User: The target is an HTH arsR-type domain-containing protein from Chloroflexota.

Target sequence: MSSPIIKLSELLTCMSQPARIQILLGIGTQEACVCHLEAALGMSQASISQHLMILRKSNLVVTRRDGRHIFYSLGKPALLDVYKLVAITYGIDLNGLENLTFTPIPDCPCPQCNIEADQK

Starting minibinder: SSIIKKAIIDAVKKGDDEALIAAMAAAVAEEPSEETIMDVLDIVTAANEEEERRRGLSRRQRRRSARWRFERRELFYEGLLDLIQ

Co-folded model of the target and the binder:
């Protein structure tokens, strides 16, 4: 059993990588497939997939599988309060970086994007 | 390729998950298919079993490690599946 300091350090280290910050903030309180995140964040599919595997191993994101599609969401959305508190404290503007998958995009299988498929 | 297979094995030996994930992703990107995903995951399983044997883990310790590795295998499968879609 590792010490609490080591566990906290590993979690904070995982959370500190810029691409993973973008992914976590971008997902926010919604769920998204990799293709939605690619469109919303402008990161390559390969980069997003690799970061999501790391985030999932650390239990920072969870998945829901629907056939061939994997939808990612935050396991504990309260995690975002850590970023927001740091940003507020040090005058860092997160405007335009949060909840980016809330906006529908064309040809995305996410439920909020594929409304006609949801209605049949 | 033998270079990517070596990178996977080395990452497992070091316990370097980020290197492991990058090496697996590179293998799948080179030949995107579920067969490649399964081949990659089999390499990871074999490497973990060899490391457990080298470390002299008991039978009980190996069973616990195998369960943990099974859960991890599914995590990796889902992530790698995203690369071929």
């Amino acid at each position: 059993m590792s010490s609490p300091i080591i566990k906290l350090s590993e979690l904070l280290t995982c959370m500190s990588q810029p691409a993973r910050i973008q992914i976590l903030l971008g997902i926010g309180t919604q769920e998204a497939c990799v293709c939605h995140l690619e469109a919303a964040l402008g990161m390559s599919q390969a980069s997003i997939s690799q970061h999501l595997m790391i985030l999932r191993k650390s239990n920072l994101v969870v998945t829901r599988r629907d056939g061939r599609h994997i939808f990612y969401s935050l396991g504990k959305p309260a995690l975002l309060d850590v970023y927001k508190l740091v940003a507020i404290t040090y005058g860092i503007d997160l405007n335009g970086l949060e909840n980016l998958t809330f906006t529908p995009i064309p040809d995305c299988p996410c439920p909020q994007c594929n409304i006609e498929a949801d209605q049949k | 390729s033998s270079i990517i297979k070596k990178a996977i094995i080395d990452a497992v030996k070091k316990g370097d998950d980020e290197a492991l994930i990058a090496a697996m992703a590179a293998a799948v990107a080179e030949e995107p298919s579920e067969e490649t995903i399964m081949d990659v995951l089999d390499i990871v399983t074999a490497a973990n079993e060899e490391e457990e044997r080298r470390r002299g883990l008991s039978r009980r310790q190996r069973r616990r490690s195998a369960r943990w590795r099974f859960e991890r295998r599914e995590l990796f499968y889902e992530g790698l599946l995203d690369l071929i879609q």

Reply: All structures and binding outcomes here are computed predictions, not measurements.

User: In what direction, if any, would the binder change Asp82→Pro move predicted binding?

Reply: Upward, so this becomes the running best. In the binder's fourth helix, Asp82 touches target Val34 and hydrogen-bonds with Tyr72 and, through backbone, Gln45. Proline keeps only Val34, while binder Leu81 gains target Ile70 and binder Leu83 gains target Gln45. Binder Glu78 loses its salt bridge to target Arg56, but binder Arg72 moves away from the similarly charged target Lys57. The rigid ring may settle the helix end into better packing.

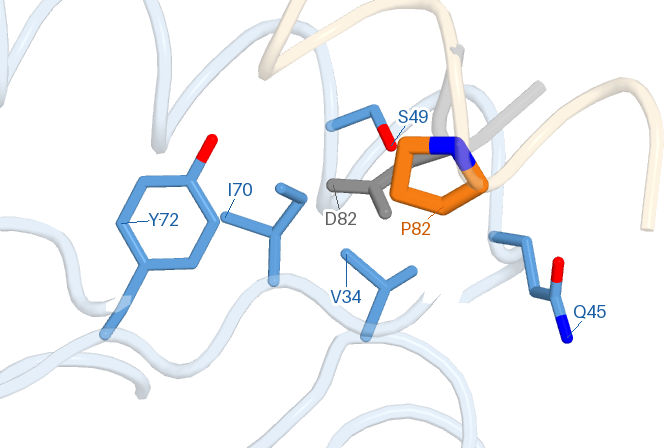
Asp82→Pro near target Val34, Gln45 and Tyr72, with the old side chain gray, the new one orange and target residues blue. Dashes in these pictures mark polar contacts in a single prediction; the discussion ignores those that don't recur across predictions.

User: Which direction does predicted binding move with Asp17→Ser + Ile21→Leu + Ala22→Ser + Arg72→Phe?

Reply: Sharply downward, with no reliable docking. In the binder's second helix, Asp17 forms a salt bridge with target Lys57, and Ile21 rests against target Gln50, Met53 and Ile54. The other two positions only graze the target. Losing the charge pair or reshaping that packing could be responsible.

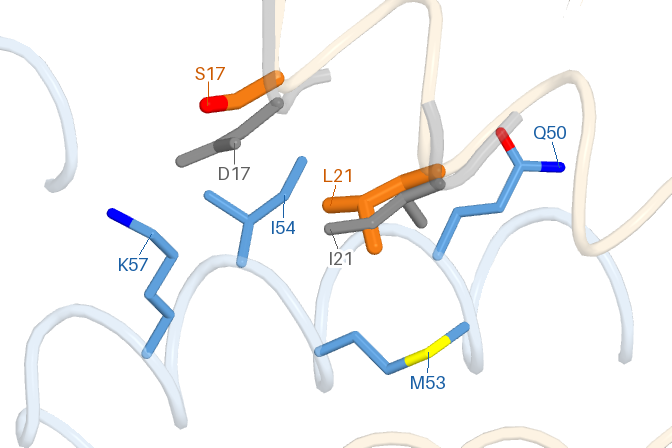
Ile21→Leu and Asp17→Ser, overlaid on the earlier pose, near target Gln50, Met53, Ile54 and Lys57.

User: Is the Leu81→Tyr variant predicted to bind more strongly?

Reply: No, it appears far weaker and has no dependable pose. Leu81 lies against target Arg68 and Ile70, where a longer, polar-tipped ring may not fit.

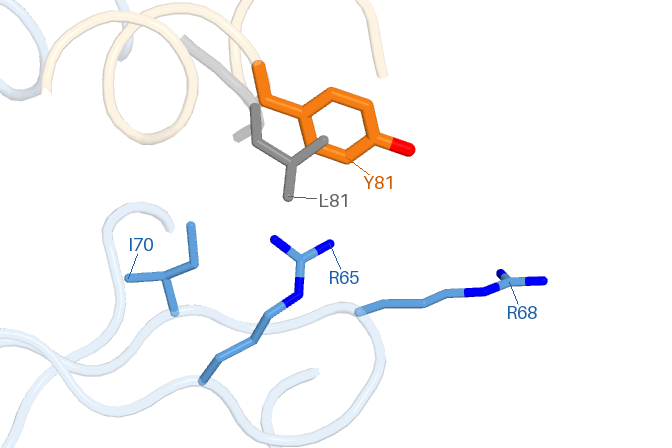
Leu81→Tyr near target Arg65, Arg68 and Ile70.

User: In what direction, if any, would Ile21→Val move predicted binding?

Reply: Upward, giving a new running best. Valine, one carbon smaller, still touches target Gln50, Met53 and Ile54. Binder Phe76 takes over from Leu75 against target Met53, so the smaller side chain may let the helices seat differently. That apparently outweighs binder Leu81 leaving target Arg68 and binder Arg72 nearing target Lys57 again.

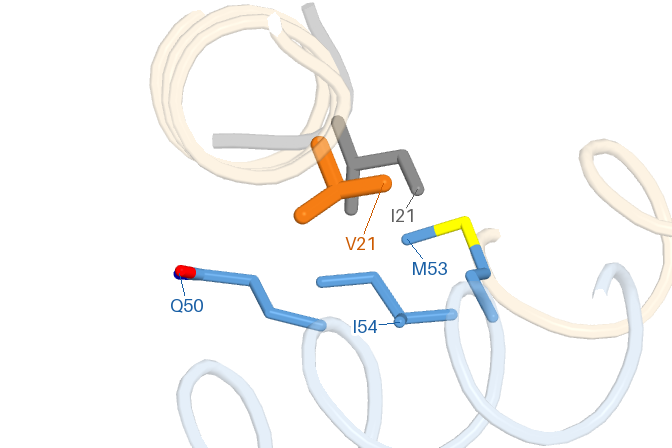
Ile21→Val near target Gln50, Met53 and Ile54.

User: Which direction does predicted binding move with Leu83→Phe?

Reply: Steeply downward. Leu83 sits against target Gln45, Ala46 and Ser49. Phenylalanine gives up Gln45, which binder Pro82 picks up, and the backbone hydrogen bond between binder Gly79 and target Ser49 disappears. The ring may pry this end out of position.

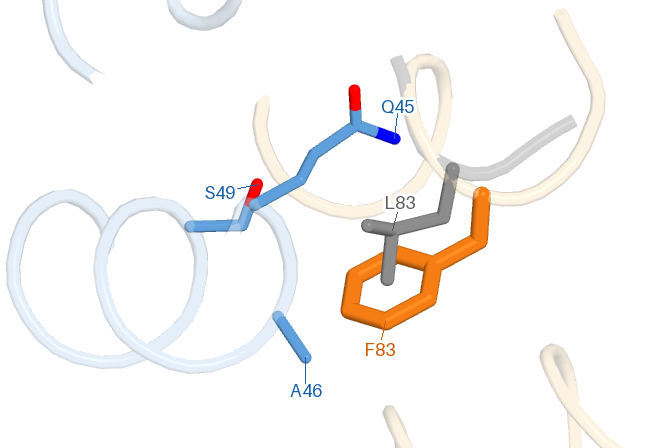
Leu83→Phe near target Gln45, Ala46 and Ser49.

User: Is the Asn48→Thr variant predicted to bind more strongly?

Reply: No, it appears comparable, and the running best stands. Neither residue at this third-helix position holds a target contact. Binder Arg72 loses touch with target Lys57, and binder Glu78 stops packing against target Thr63, with little net effect.

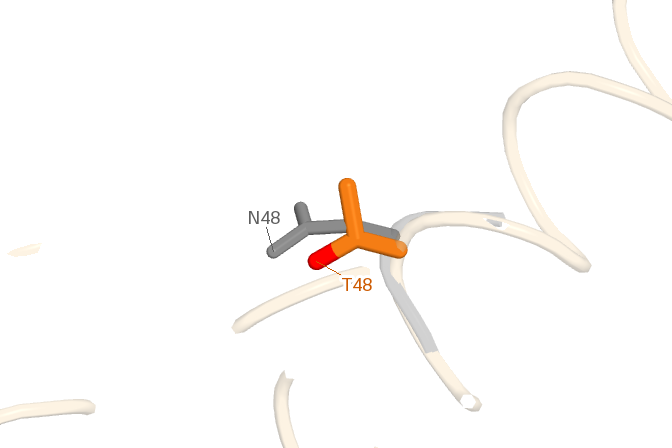
Asn48→Thr, with no target residue close enough to draw.

User: In what direction, if any, would Glu18→Ala + Ala25→Lys + Phe76→Tyr + Pro82→Gly move predicted binding?

Reply: Far downward, with no convincing placement. Alanine cannot keep Glu18's salt bridge to target Arg20. Lysine adds bulk where Ala25 meets target Gln50, tyrosine adds a hydroxyl near target Met53, and glycine removes the ring beside target Val34. Their effects cannot be separated.

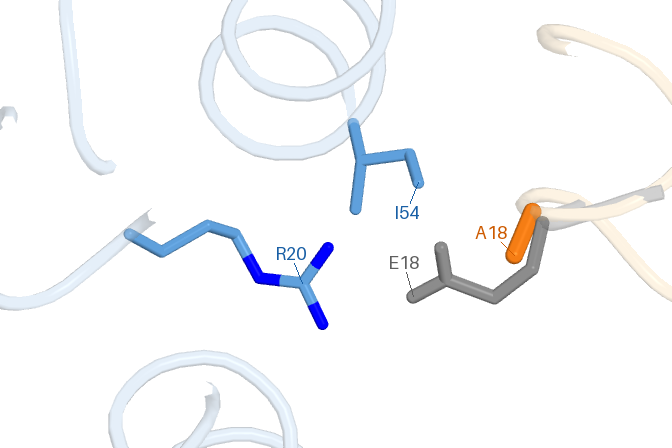
Glu18→Ala, overlaid on the earlier pose, near target Arg20 and Ile54.

User: Which direction does predicted binding move with Asp17→Arg + Met24→Leu + Arg72→Val + Gly79→His?

Reply: Sharply downward, and the docking becomes uncertain. Valine removes a positive charge near target Lys57, but arginine puts another there in place of a salt bridge. Histidine may crowd the backbone bond to target Ser49, while Met24 only brushes target Met53. No single culprit is established.

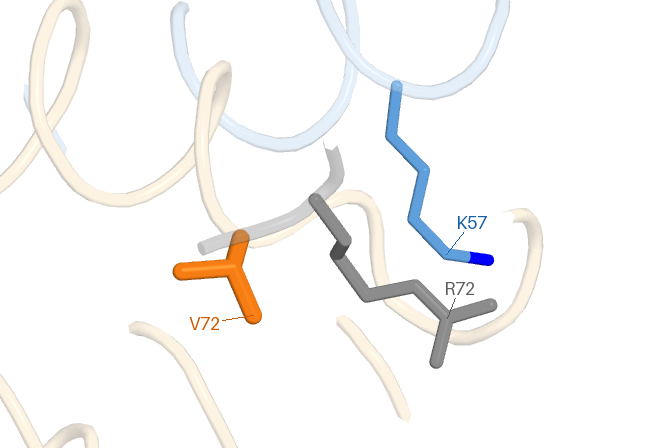
Arg72→Val, overlaid on the earlier pose, near target Lys57.

User: Is the Glu18→Ala + Ala22→Val + Met24→Ser + Pro82→Glu variant predicted to bind more strongly?

Reply: No, it appears much weaker, without a trustworthy pose. Positions 22 and 24 hardly reach the target, so the likelier causes are losing the salt bridge to target Arg20 or replacing proline with a flexible acid beside target Val34.

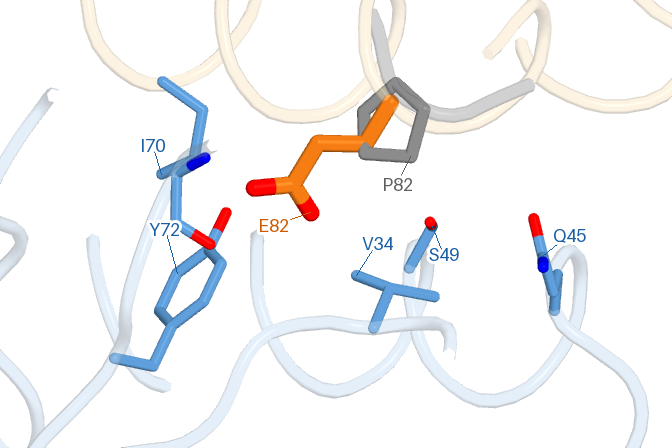
Pro82→Glu, overlaid on the earlier pose, near target Val34, Gln45 and Tyr72.

User: In what direction, if any, would Asp10→Ala move predicted binding?

Reply: In no direction; it stays put, and the change is not kept. This first-helix position has no lasting target contact as either residue.

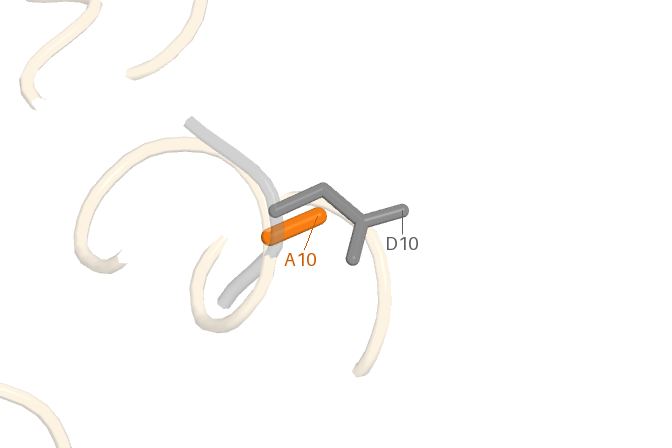
Asp10→Ala, with no target residue within drawing range.

User: Which direction does predicted binding move with Ser33→Asn + Ile43→Thr + Leu75→Ile + Phe76→Tyr?

Reply: Upward, and all four changes enter the running best. Positions 33, in a loop, and 43, in the third helix, make no consistent target contact. Ile75 keeps leucine's contact with target Arg56 but drops Lys57, and Tyr76 meets target Met53 as phenylalanine does. These contacts do not explain the gain, and no one change earns the credit. Tyr76 is evidently tolerable here, despite belonging to an earlier unfavorable combination.

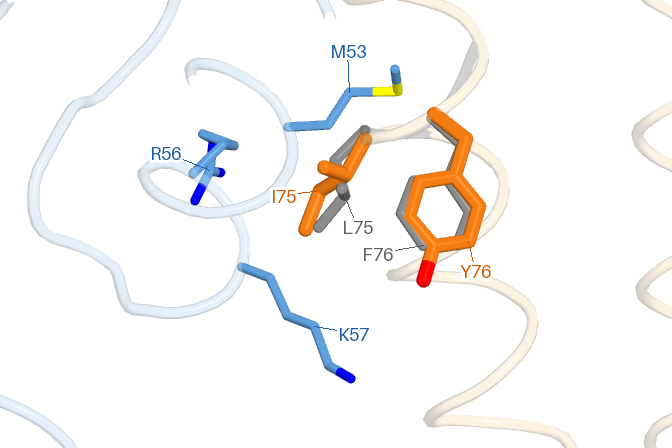
Leu75→Ile and Phe76→Tyr near target Met53, Arg56 and Lys57.

User: Is the Leu83→Asn variant predicted to bind more strongly?

Reply: No, it appears far weaker, with no settled docking. Leu83 now contacts target Gln45 and Ser49. Since a polar amide and a larger aromatic both fare badly, this spot probably needs leucine's nonpolar character and its shape.

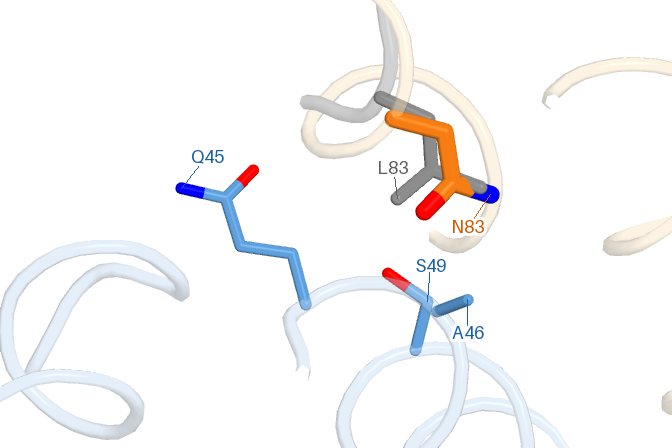
Leu83→Asn, overlaid on the earlier pose, near target Gln45, Ala46 and Ser49.

User: In what direction, if any, would Asp17→Arg + Gly79→Trp + Pro82→Leu + Leu83→Asn move predicted binding?

Reply: Far downward, again without a reliable pose. Leu83→Asn is damaging alone, so little can be learned about the others. Arginine could repel target Lys57, tryptophan could crowd target Ser49, and leucine lacks proline's rigidity beside target Val34.

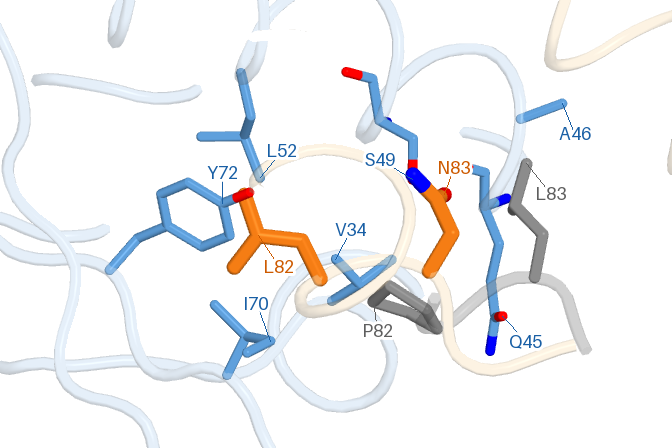
Leu83→Asn and Pro82→Leu, overlaid on the earlier pose, near target Val34, Gln45, Ala46 and Ser49.

User: Which direction does predicted binding move with Pro82→Asp?

Reply: Steeply downward. Restoring the original residue in place of the ring against target Val34 leaves no credible pose. Aspartate does dock in the starting design, so the intervening changes may have increased the dependence on proline.

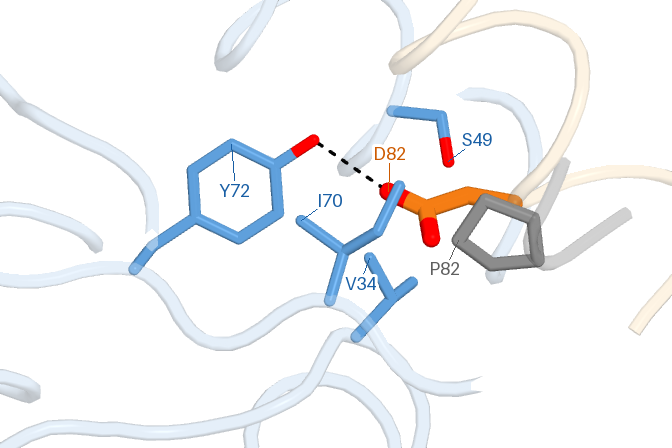
Pro82→Asp near target Val34, Ser49, Ile70 and Tyr72.

User: Is the Glu78→Ala variant predicted to bind more strongly?

Reply: No, it appears much weaker and cannot be placed with confidence. Glu78 hydrogen-bonds to target Thr63 and lies against it and Ile70, both on strands. Alanine has neither the reach nor the polar tip, which probably removes an anchor.

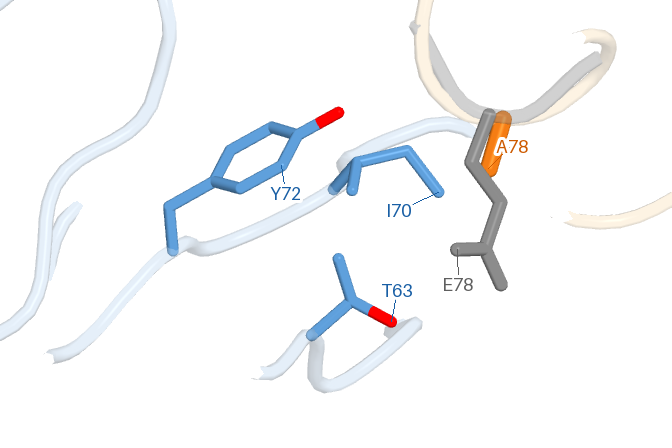
Glu78→Ala, overlaid on the earlier pose, near target Thr63, Ile70 and Tyr72.

User: In what direction, if any, would Tyr77→Trp move predicted binding?

Reply: Sharply downward. Either ring only skims target Arg65, and binder Glu78 even gains a salt bridge to target Arg56 and a backbone hydrogen bond with target Tyr72. The contacts do not account for the drop.

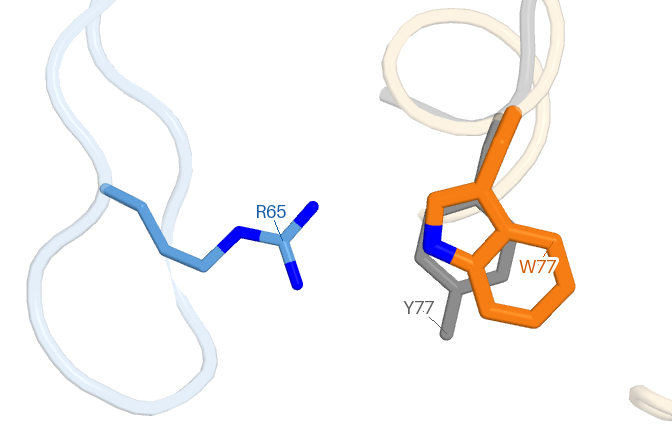
Tyr77→Trp near target Arg65.

User: Which design is best overall, and what does this target want?

Reply: The best carries Ile21→Val + Ser33→Asn + Ile43→Thr + Leu75→Ile + Phe76→Tyr + Asp82→Pro. It is predicted to bind far better than the start, with a confidently modelled interface.

Final sequence: SSIIKKAIIDAVKKGDDEALVAAMAAAVAEEPNEETIMDVLDTVTAANEEEERRRGLSRRQRRRSARWRFERREIYYEGLLPLIQ

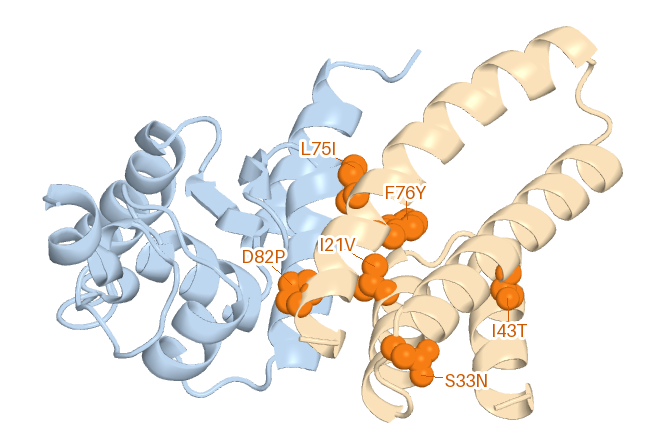
The final complex, with the target pale blue, the binder pale orange and side chains that differ from the start as orange spheres.

The predictions favor an interface carried by the binder's second and fourth helices. Compact Val21 sits against target Gln50, Met53 and Ile54, with binder Tyr76 and Leu80 also covering Met53 and binder Ile75 meeting target Arg56. Further along, they favor binder Glu78 reaching target Thr63, Leu81 against target Ile70, rigid Pro82 against target Val34, and Leu83 against target Gln45 and Ser49.

The best design also keeps acidic Asp17 and Glu18 opposite target Lys57 and Arg20, and small Ala25 and Gly79 against target Gln50 and Ser49, though these positions are only changed in combinations. The predictions argue against larger aromatics at binder positions 77, 81 and 83, asparagine at 83, trimming Glu78 to alanine, and returning Pro82 to aspartate.